# Tuning a nanobody against a fungal gamma-glutamylcyclotransferase

The target was a putative gamma-glutamylcyclotransferase from the leotiomyceta fungi, possibly one domain of the full protein. The binding site lay mostly on beta strands, with some neighbouring loop residues, and combined hydrophobic and acidic side chains.

Target sequence: MSVSSSSLSPPPPPPPPPPEDLQSKISPFVLKMRSAPPQTGLYFFYGTLMDPKILADILDLDHEPKLRPAKVVGYACKLWGQYPAMVDGPQDATVEGAVYNVQTVKDGEKLAAYETNHYQTKACLIEYMDSQEPVDDLGHTFMFVGDSRDLTEGTFNLQTWLERMGRQKNTKH

Starting nanobody: QLQLVESGGGLVQAGGSMRLSCAASRNDDIPRVGWHRQAPGKQRELVAKINGGTIKYADSVKGRFTISRDNTKNTVYLQMNSLKVEDTAVYYCAAVVLSELRYYWGQGTQVTVSS

Modelled complex:
């Protein structure tokens, strides 16, 4: 009997951890900026955490959370390997994503651990796209703070990413 | 602390024009500025905002009002044309300081449109 759950989509693996030798070469000032404390409140996701199943698994929720569609302005999204990397962009550039309200500091810690040292929590102004009040609000997002030379141009597609990760898990037959 | 001071309000006849100004005490780390208004007995509502390089207007003022920003003078403007009696309200300047995760508001300036 096969134990593979091909009809179920297990959560994709988290982003790769930073190399240990990279962390040892980073200045103490940069390390302090990259270890910002976990916070509650609104979080703007633009990558794998937009998937309600991944988010529920990371936060140990007993249900799939609802996220509100939103965008941020003044940012650009590039690729760090197969993952999205948000950086500062032109004033009129936008990145689309979704927002979740993080209820506890512990949940903030789980998100920060999932994103690793290559991303840092930063304040952002969220503009909702679902025609519901409030139309905007203040929150947080994960900005790429790794080496910009590792970034490439391109777009992140969550569905394509999920399918690729499912193909990687189908070898147990 | 950011301080915002509105000016330029007053009495104007319907169909007329008026320009509001909002002076900010500094201009660093302020990605979003805007104008809101509150008429008597109503809730405060967005009139116009600038967020980075994008501008949004309330439907009730589109085509009549224009928001602009002069970063060299730390000033935000609201040009109001073709004014209507229903535009009568206290107008508030608002700005966001991201490093503080906070909205700042001015004390408001009265605009009264007479028929």
């Amino acid at each position: 009997m096969s134990v593979s759950s091909s009809s179920l989509s297990p959560p994709p693996p988290p982003p790769p951890p930073p190399p240990e030798d990279l962390q040892s070469k980073i200045s103490p000032f940069v390390l302090k900026m990259r270890s910002a404390p976990p916070q509650t409140g609104l979080y703007f996701f633009y990558g794998t955490l937009m998937d309600p199943k991944i988010l529920a698994d990371i936060l140990d929720l007993d249900h799939e959370p609802k996220l509100r569609p939103a965008k941020v302005v003044g940012y650009a999204c590039k690729l760090w390997g197969q993952y999205p990397a948000m950086v500062d962009g032109p004033q009129d550039a936008t990145v689309e994503g979704a927002v979740y309200n993080v209820q506890t500091v512990k949940d903030g810690e789980k998100l920060a651990a999932y994103e690793t040292n290559h991303y840092q929590t930063k304040a952002c102004l969220i503009e909702y796209m679902d025609s519901q009040e409030p139309v905007d609000d203040l929150g947080h997002t994960f900005m790429f703070v790794g080496d910009s030379r590792d970034l490439t141009e391109g777009t992140f597609n969550l569905q394509t990413w999920l399918e690729r990760m499912g193909r990687q898990k189908n070898t147990k037959h | 602390q950011l301080q915002l001071v509105e000016s330029g309000g007053g009495l104007v006849q319907a169909g007329g024009s008026m320009r509001l100004s909002c002076a900010a005490s500094r201009n660093d780390d302020i990605p979003r500025v805007g104008w809101h208004r509150q008429a008597p007995g109503k809730q405060r509502e967005l009139v116009a905002k600038i967020n980075g390089g994008t501008i949004k207007y309330a439907d009730s003022v589109k085509g009549r009002f224009t928001i602009s920003r002069d970063n060299t003078k730390n000033t935000v403007y609201l040009q109001m044309n073709s004014l209507k009696v229903e535009d009568t309200a206290v107008y508030y300047c608002a700005a966001v300081v991201l490093s503080e995760l906070r909205y700042y508001w001015g004390q408001g300036t009265q605009v009264t449109v007479s028929s």

Residues are numbered sequentially along each chain, rather than by an antibody scheme. Structures and effects on binding were all computational judgments, drawn from a model's assessment of the interface rather than from measurements.

All three of the nanobody's binding loops (CDRs) met the site. Arg32 in CDR1 formed a salt bridge with target Asp136, while Lys49 in CDR2 paired with target Glu127 and Asp136. CDR3 lay against target Ala123, Cys124 and Leu138. Each step made one change to the best design so far, initially the starting nanobody, and was compared with that design.

## 1. Asn51Pro

Asn51, in the binder's CDR2, rested against target Val73 and Leu125 and hydrogen-bonded to Glu127. Changing it to proline was predicted to diminish binding. The variant could not be placed reliably on the target, so its contacts were unknown. Proline cannot donate a hydrogen bond and also restricts the backbone, either of which may have mattered.

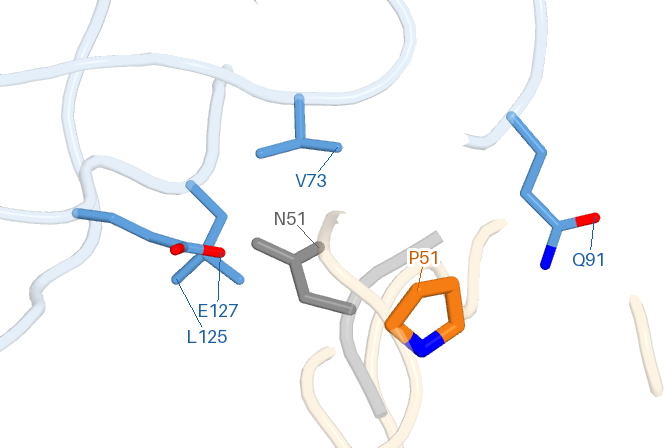
Asn51Pro is shown with the old side chain in gray, the new one in orange, and target Val73, Gln91, Leu125 and Glu127 in blue. Each close-up shows one of several predicted models, with close polar atoms joined by dashes; the text counts only contacts that most of the models share.

## 2. Leu98Glu

In CDR3, Leu98 touched target Ala123 and Cys124. With glutamate in its place, the design came out far behind in the prediction, and no dependable arrangement of the complex emerged. A charge probably suited this nonpolar patch poorly, especially a negative charge on an already acidic face.

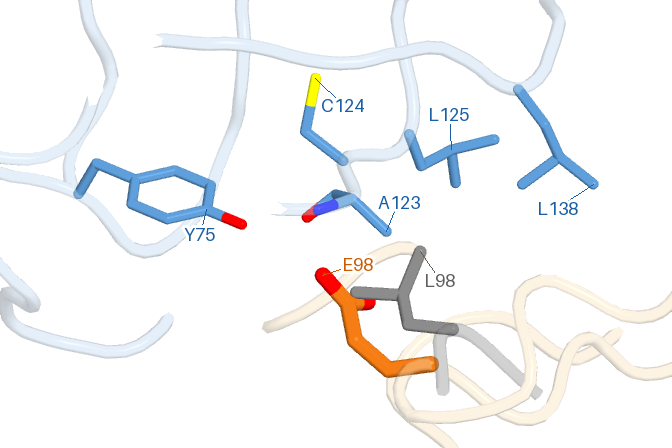
Leu98Glu is overlaid on the earlier design's pose, near target Ala123, Cys124 and Leu125.

## 3. Leu98Lys

The same leucine, beside target Ala123 and Cys124, was next changed to lysine. This was expected to hurt binding, and the nanobody's placement was again uncertain. With both charges disfavored, the likely common cause was the loss of a hydrophobic side chain.

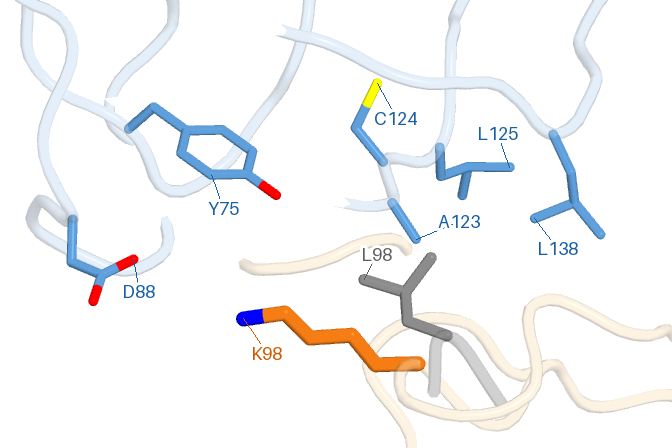
Leu98Lys is superimposed on the earlier design's pose, with target Tyr75, Asp88, Ala123 and Cys124.

## 4. Asn51Asp

Aspartate replaced binder Asn51, the hydrogen-bond partner of target Glu127. The change was predicted to be strongly deleterious and left no trustworthy contacts to inspect. Aspartate has nearly the shape of asparagine, but trades the donating amide for a negative charge. That plausibly turned an attraction to Glu127 into repulsion.

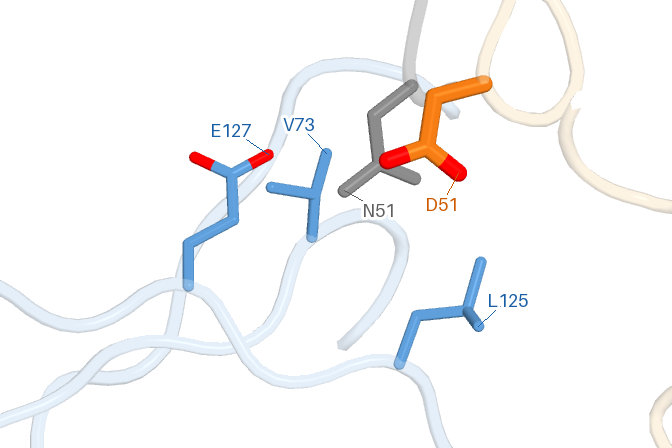
Asn51Asp appears beside target Val73, Leu125 and Glu127.

## 5. Gly53Gln

Gly53 in CDR2 shared a main-chain hydrogen bond with the backbone of target Gln91. The glutamine variant came out behind in the prediction, without a well-defined binding mode. Glycine can adopt backbone angles that strain other residues, so adding a side chain may have disturbed the loop shape supporting that bond.

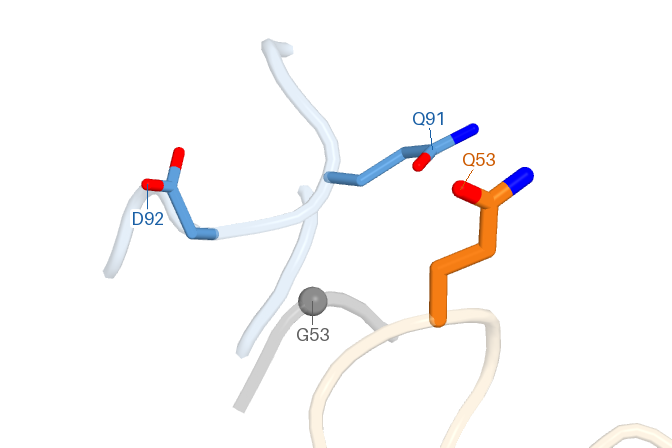
Gly53Gln is drawn with target Gln91 and Asp92.

## 6. Val96Phe

Val96 in CDR3 sat against target Leu138. Phenylalanine here was predicted to diminish binding. The modelled complex was too uncertain to show why, though the aromatic ring may have fitted poorly in the space that valine occupied.

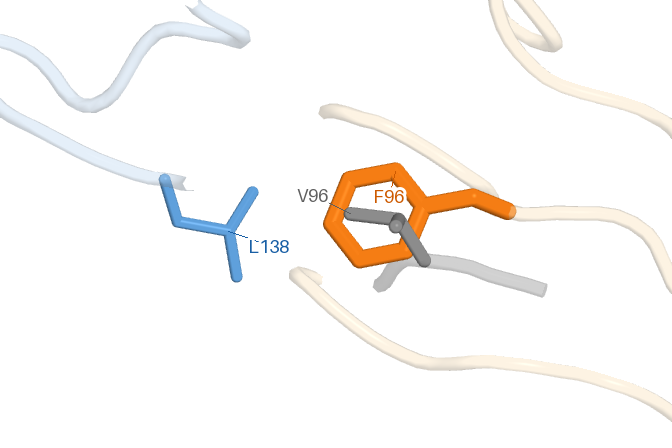
Val96Phe is shown next to target Leu138.

## 7. Leu101Val

Leu101, also in CDR3, contacted target Ala123 and Leu138. Shortening it to valine was expected to hurt, so the starting nanobody remained the best design so far. No reliable geometry was obtained, but the shorter side chain may have reached less of the hydrophobic surface.

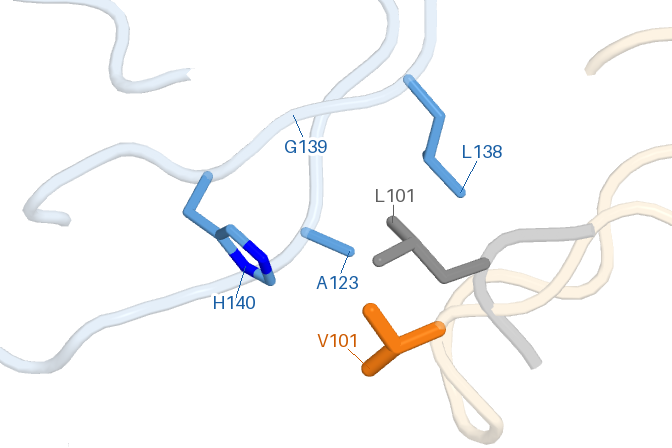
Leu101Val appears with target Ala123, Leu138, Gly139 and His140.

## 8. Thr54Leu

Thr54 in CDR2 only grazed target Val73, Asp92 and Glu127. Changing it to leucine was predicted to boost binding. Leu54 settled against Val73, suggesting that a longer, nonpolar side chain turned a marginal contact into useful hydrophobic packing. Thr54Leu was carried forward.

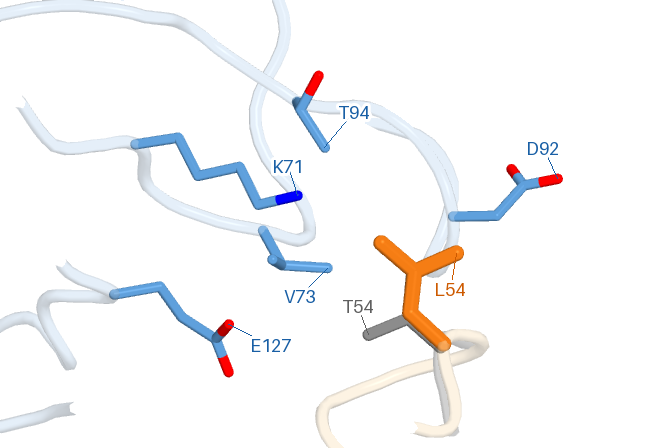
Thr54Leu is shown among target Lys71, Val73, Asp92, Thr94 and Glu127.

## 9. Gly52Asp

Binder Gly52 made only glancing contact with target Val73 and Gln91. With aspartate there, the prediction put the design far behind the best design so far, and its position on the target was unresolved. The loop may have needed glycine's flexibility, or the new charge may have been repelled by the acidic site.

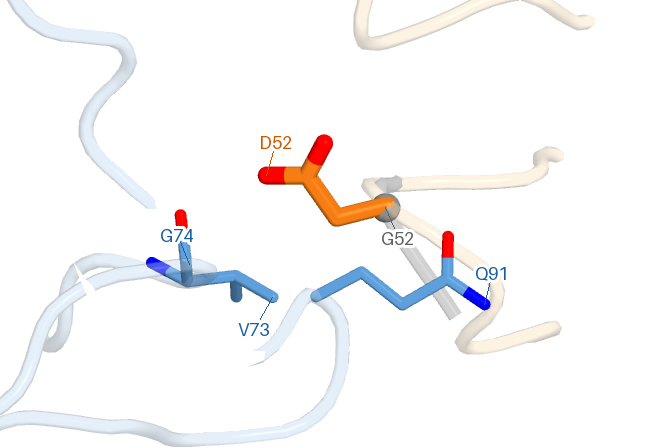
Gly52Asp is laid onto the earlier design's pose, beside target Val73, Gly74 and Gln91.

## 10. Asn51His

In the best design so far, Asn51 touched target Val73 and Glu127 and hydrogen-bonded to the latter. Histidine was predicted to be neutral and was not kept. His51 preserved the bond to Glu127 and lay against target Val73 and Leu125. Elsewhere, binder Leu46 gained contact with target Val135, and binder Val96 with Leu125, without a net predicted benefit. Read alongside proline and aspartate, this suggested that position 51 needed a hydrogen-bond donor.

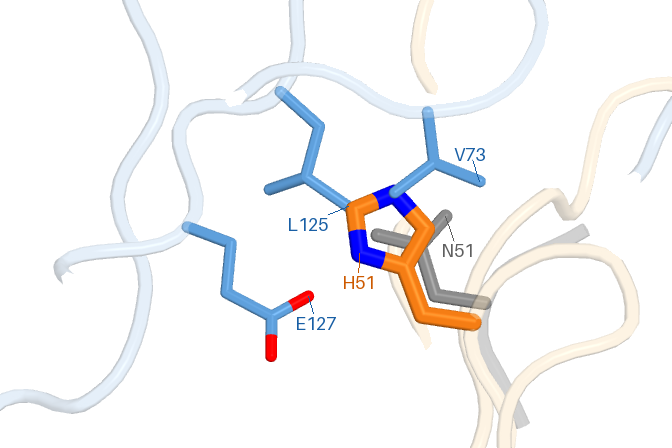
Asn51His is drawn with target Val73, Leu125 and Glu127.

## 11. Leu98Val

Binder Leu98, still against target Ala123 and Cys124, was changed to valine. This design came out ahead in the prediction. Val98 touched the same residues, so the contacts alone did not explain the gain. Perhaps the compact, beta-branched side chain steadied the loop while keeping the patch nonpolar. Leu98Val joined Thr54Leu in the best design so far.

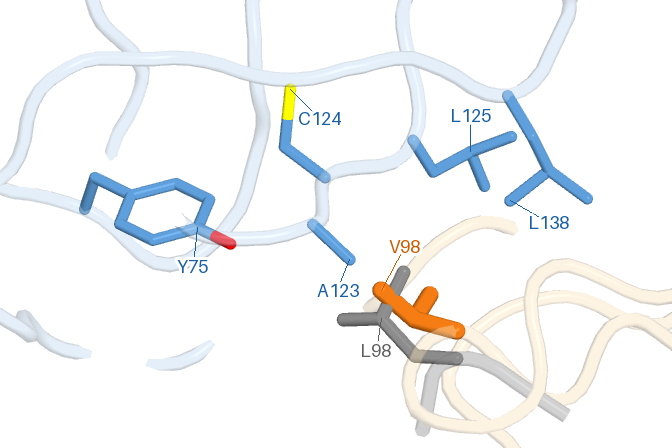
Leu98Val appears among target Tyr75, Ala123, Cys124, Leu125 and Leu138.

## 12. Val96Leu

Leucine replaced binder Val96, which leaned on target Leu138. The change was expected to hurt binding badly, and the variant found no convincing placement. Leucine is longer than valine and branches farther from the backbone, so even this chemically mild swap may have spoiled a close fit.

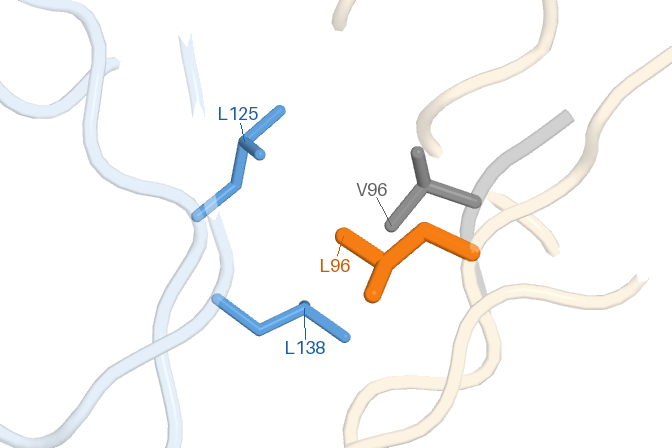
Val96Leu is shown with target Leu125 and Leu138.

## 13. Leu101Phe

Binder Leu101, in contact with target Ala123 and Leu138, became phenylalanine. This was predicted to be beneficial. Phe101 retained both partners and extended along the strand to target Gly139 and His140. Broader coverage was the likely reason, consistent with the poorer prediction for the smaller valine. Leu101Phe was carried forward with Thr54Leu and Leu98Val.

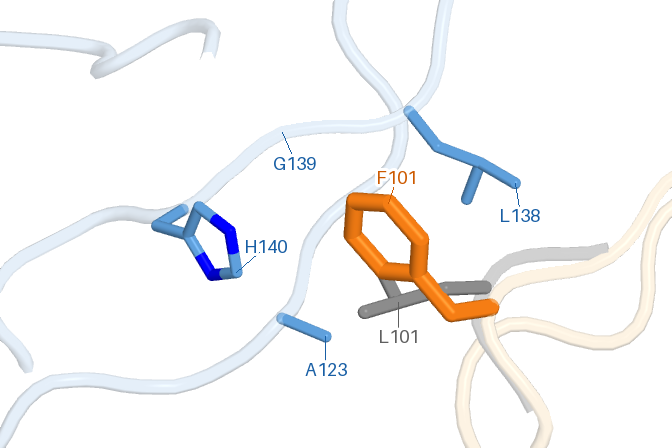
Leu101Phe is drawn beside target Ala123, Leu138, Gly139 and His140.

## 14. Tyr103Thr

Tyr103 in CDR3 hydrogen-bonded to target Asp136 and rested on Leu138. Threonine was predicted to diminish binding. Thr103 lost the bond and only brushed Leu138. Both side chains carry a hydroxyl, but threonine was probably too short to deliver it to Asp136 or to replace the ring's packing.

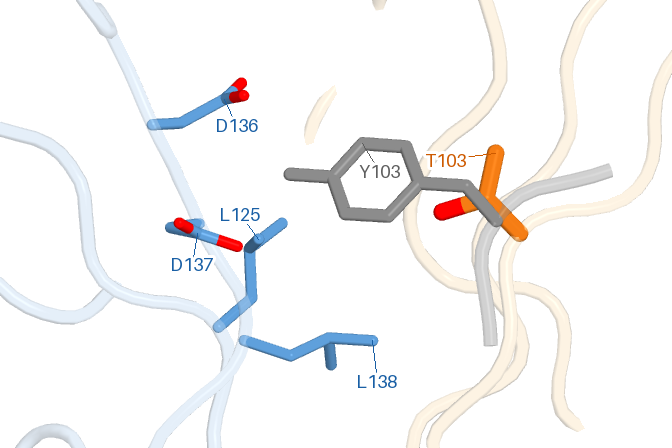
Tyr103Thr appears with target Leu125, Asp136, Asp137 and Leu138.

## 15. Val96Trp

Binder Val96 now touched target Leu125 as well as Leu138. Changing it to tryptophan was predicted to be highly deleterious, with no credible model of the bound state. The bulky double ring probably could not be accommodated against these leucines without displacing the loop.

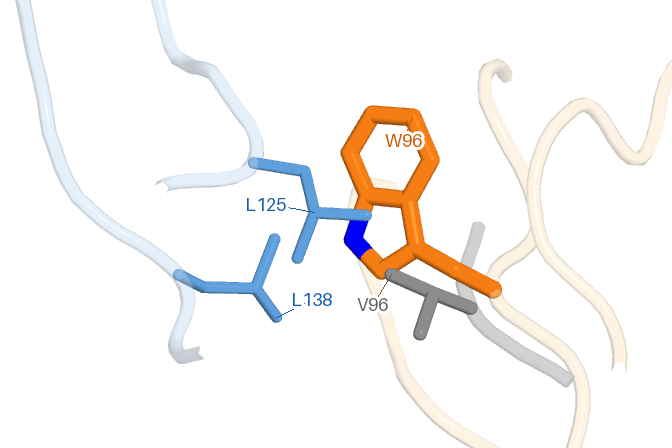
Val96Trp is overlaid on the earlier design's pose, next to target Leu125 and Leu138.

## 16. Val98Lys

Lysine replaced binder Val98, the neighbour of target Ala123 and Cys124. The variant came out behind in the prediction. Lys98 still touched Ala123 and formed a hydrogen bond to target Tyr75, but lost Cys124. Binder Asn51 also lost its packing against target Glu127. The new bond apparently did not repay these losses, in keeping with the earlier results for charged residues here.

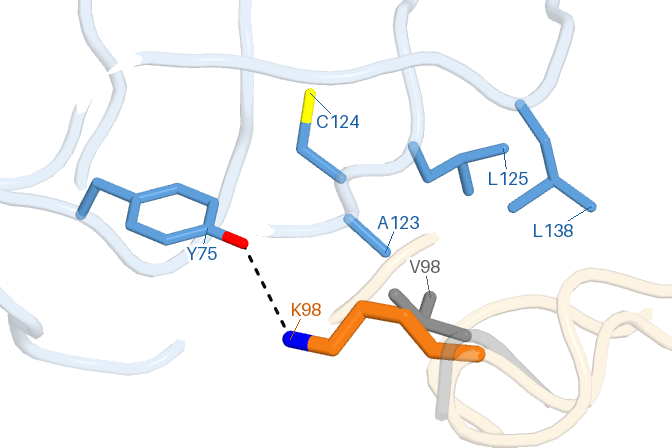
Val98Lys is shown among target Tyr75, Ala123, Cys124, Leu125 and Leu138.

## 17. Val96Ile

Binder Val96, against target Leu125 and Leu138, was lengthened by one carbon to isoleucine. This was expected to hurt binding. Ile96 kept both contacts, while the hydrogen bond from binder Tyr103 moved from target Asp136 to Asp137. The extra bulk may have nudged the tyrosine away from a more favorable position. Valine was retained.

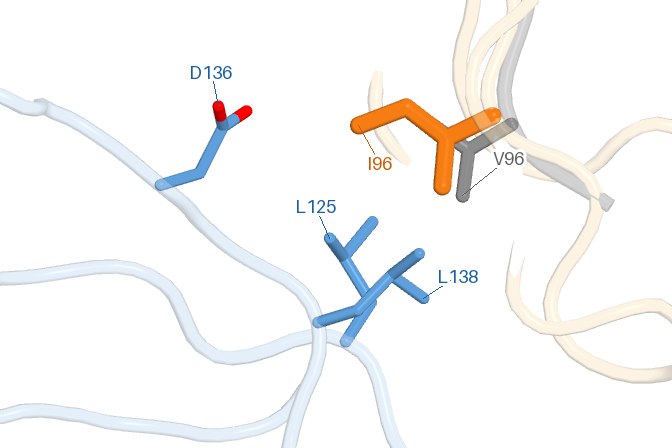
Val96Ile is drawn with target Leu125, Asp136 and Leu138.

## The best design overall

The best design combined Thr54Leu, Leu98Val and Leu101Phe. It came out far ahead of the starting nanobody in the prediction, and its interface was modelled with confidence.

Final nanobody: QLQLVESGGGLVQAGGSMRLSCAASRNDDIPRVGWHRQAPGKQRELVAKINGGLIKYADSVKGRFTISRDNTKNTVYLQMNSLKVEDTAVYYCAAVVVSEFRYYWGQGTQVTVSS

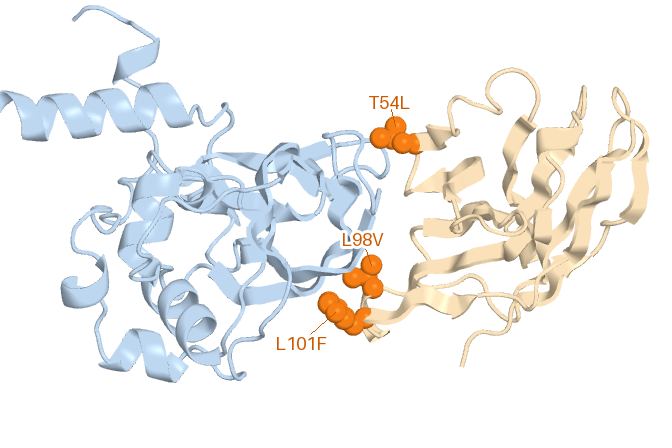
The whole final complex is shown with the target in pale blue, the binder in pale orange, and the side chains from Thr54Leu, Leu98Val and Leu101Phe as orange spheres.

## What this target wants from a binder

The predictions favored polar partners for the target's acidic residues. Binder Arg32 and Lys49 kept their salt bridges to target Asp136, and Lys49 its bridge to Glu127, although neither position was varied. Binder position 51 did best with a hydrogen-bond donor for Glu127, either asparagine or histidine. At position 103, tyrosine reached both Asp136 and Leu138 on the target.

The hydrophobic contacts each favored a particular shape. On the binder, these were leucine at 54 against target Val73, compact valine at 98 against target Ala123 and Cys124, and phenylalanine at 101 across target Ala123 and Leu138 through His140. Binder position 96, facing target Leu125 and Leu138, favored valine over every larger residue tried.

The binder changes to avoid, according to the predictions, were aspartate at 51 or 52, proline at 51, either charge at 98, added bulk at 96, and shorter side chains at 101 or 103. Gly52 and Gly53 were also best left alone, with Gly53 holding its backbone bond to target Gln91, though only one replacement was tried for each.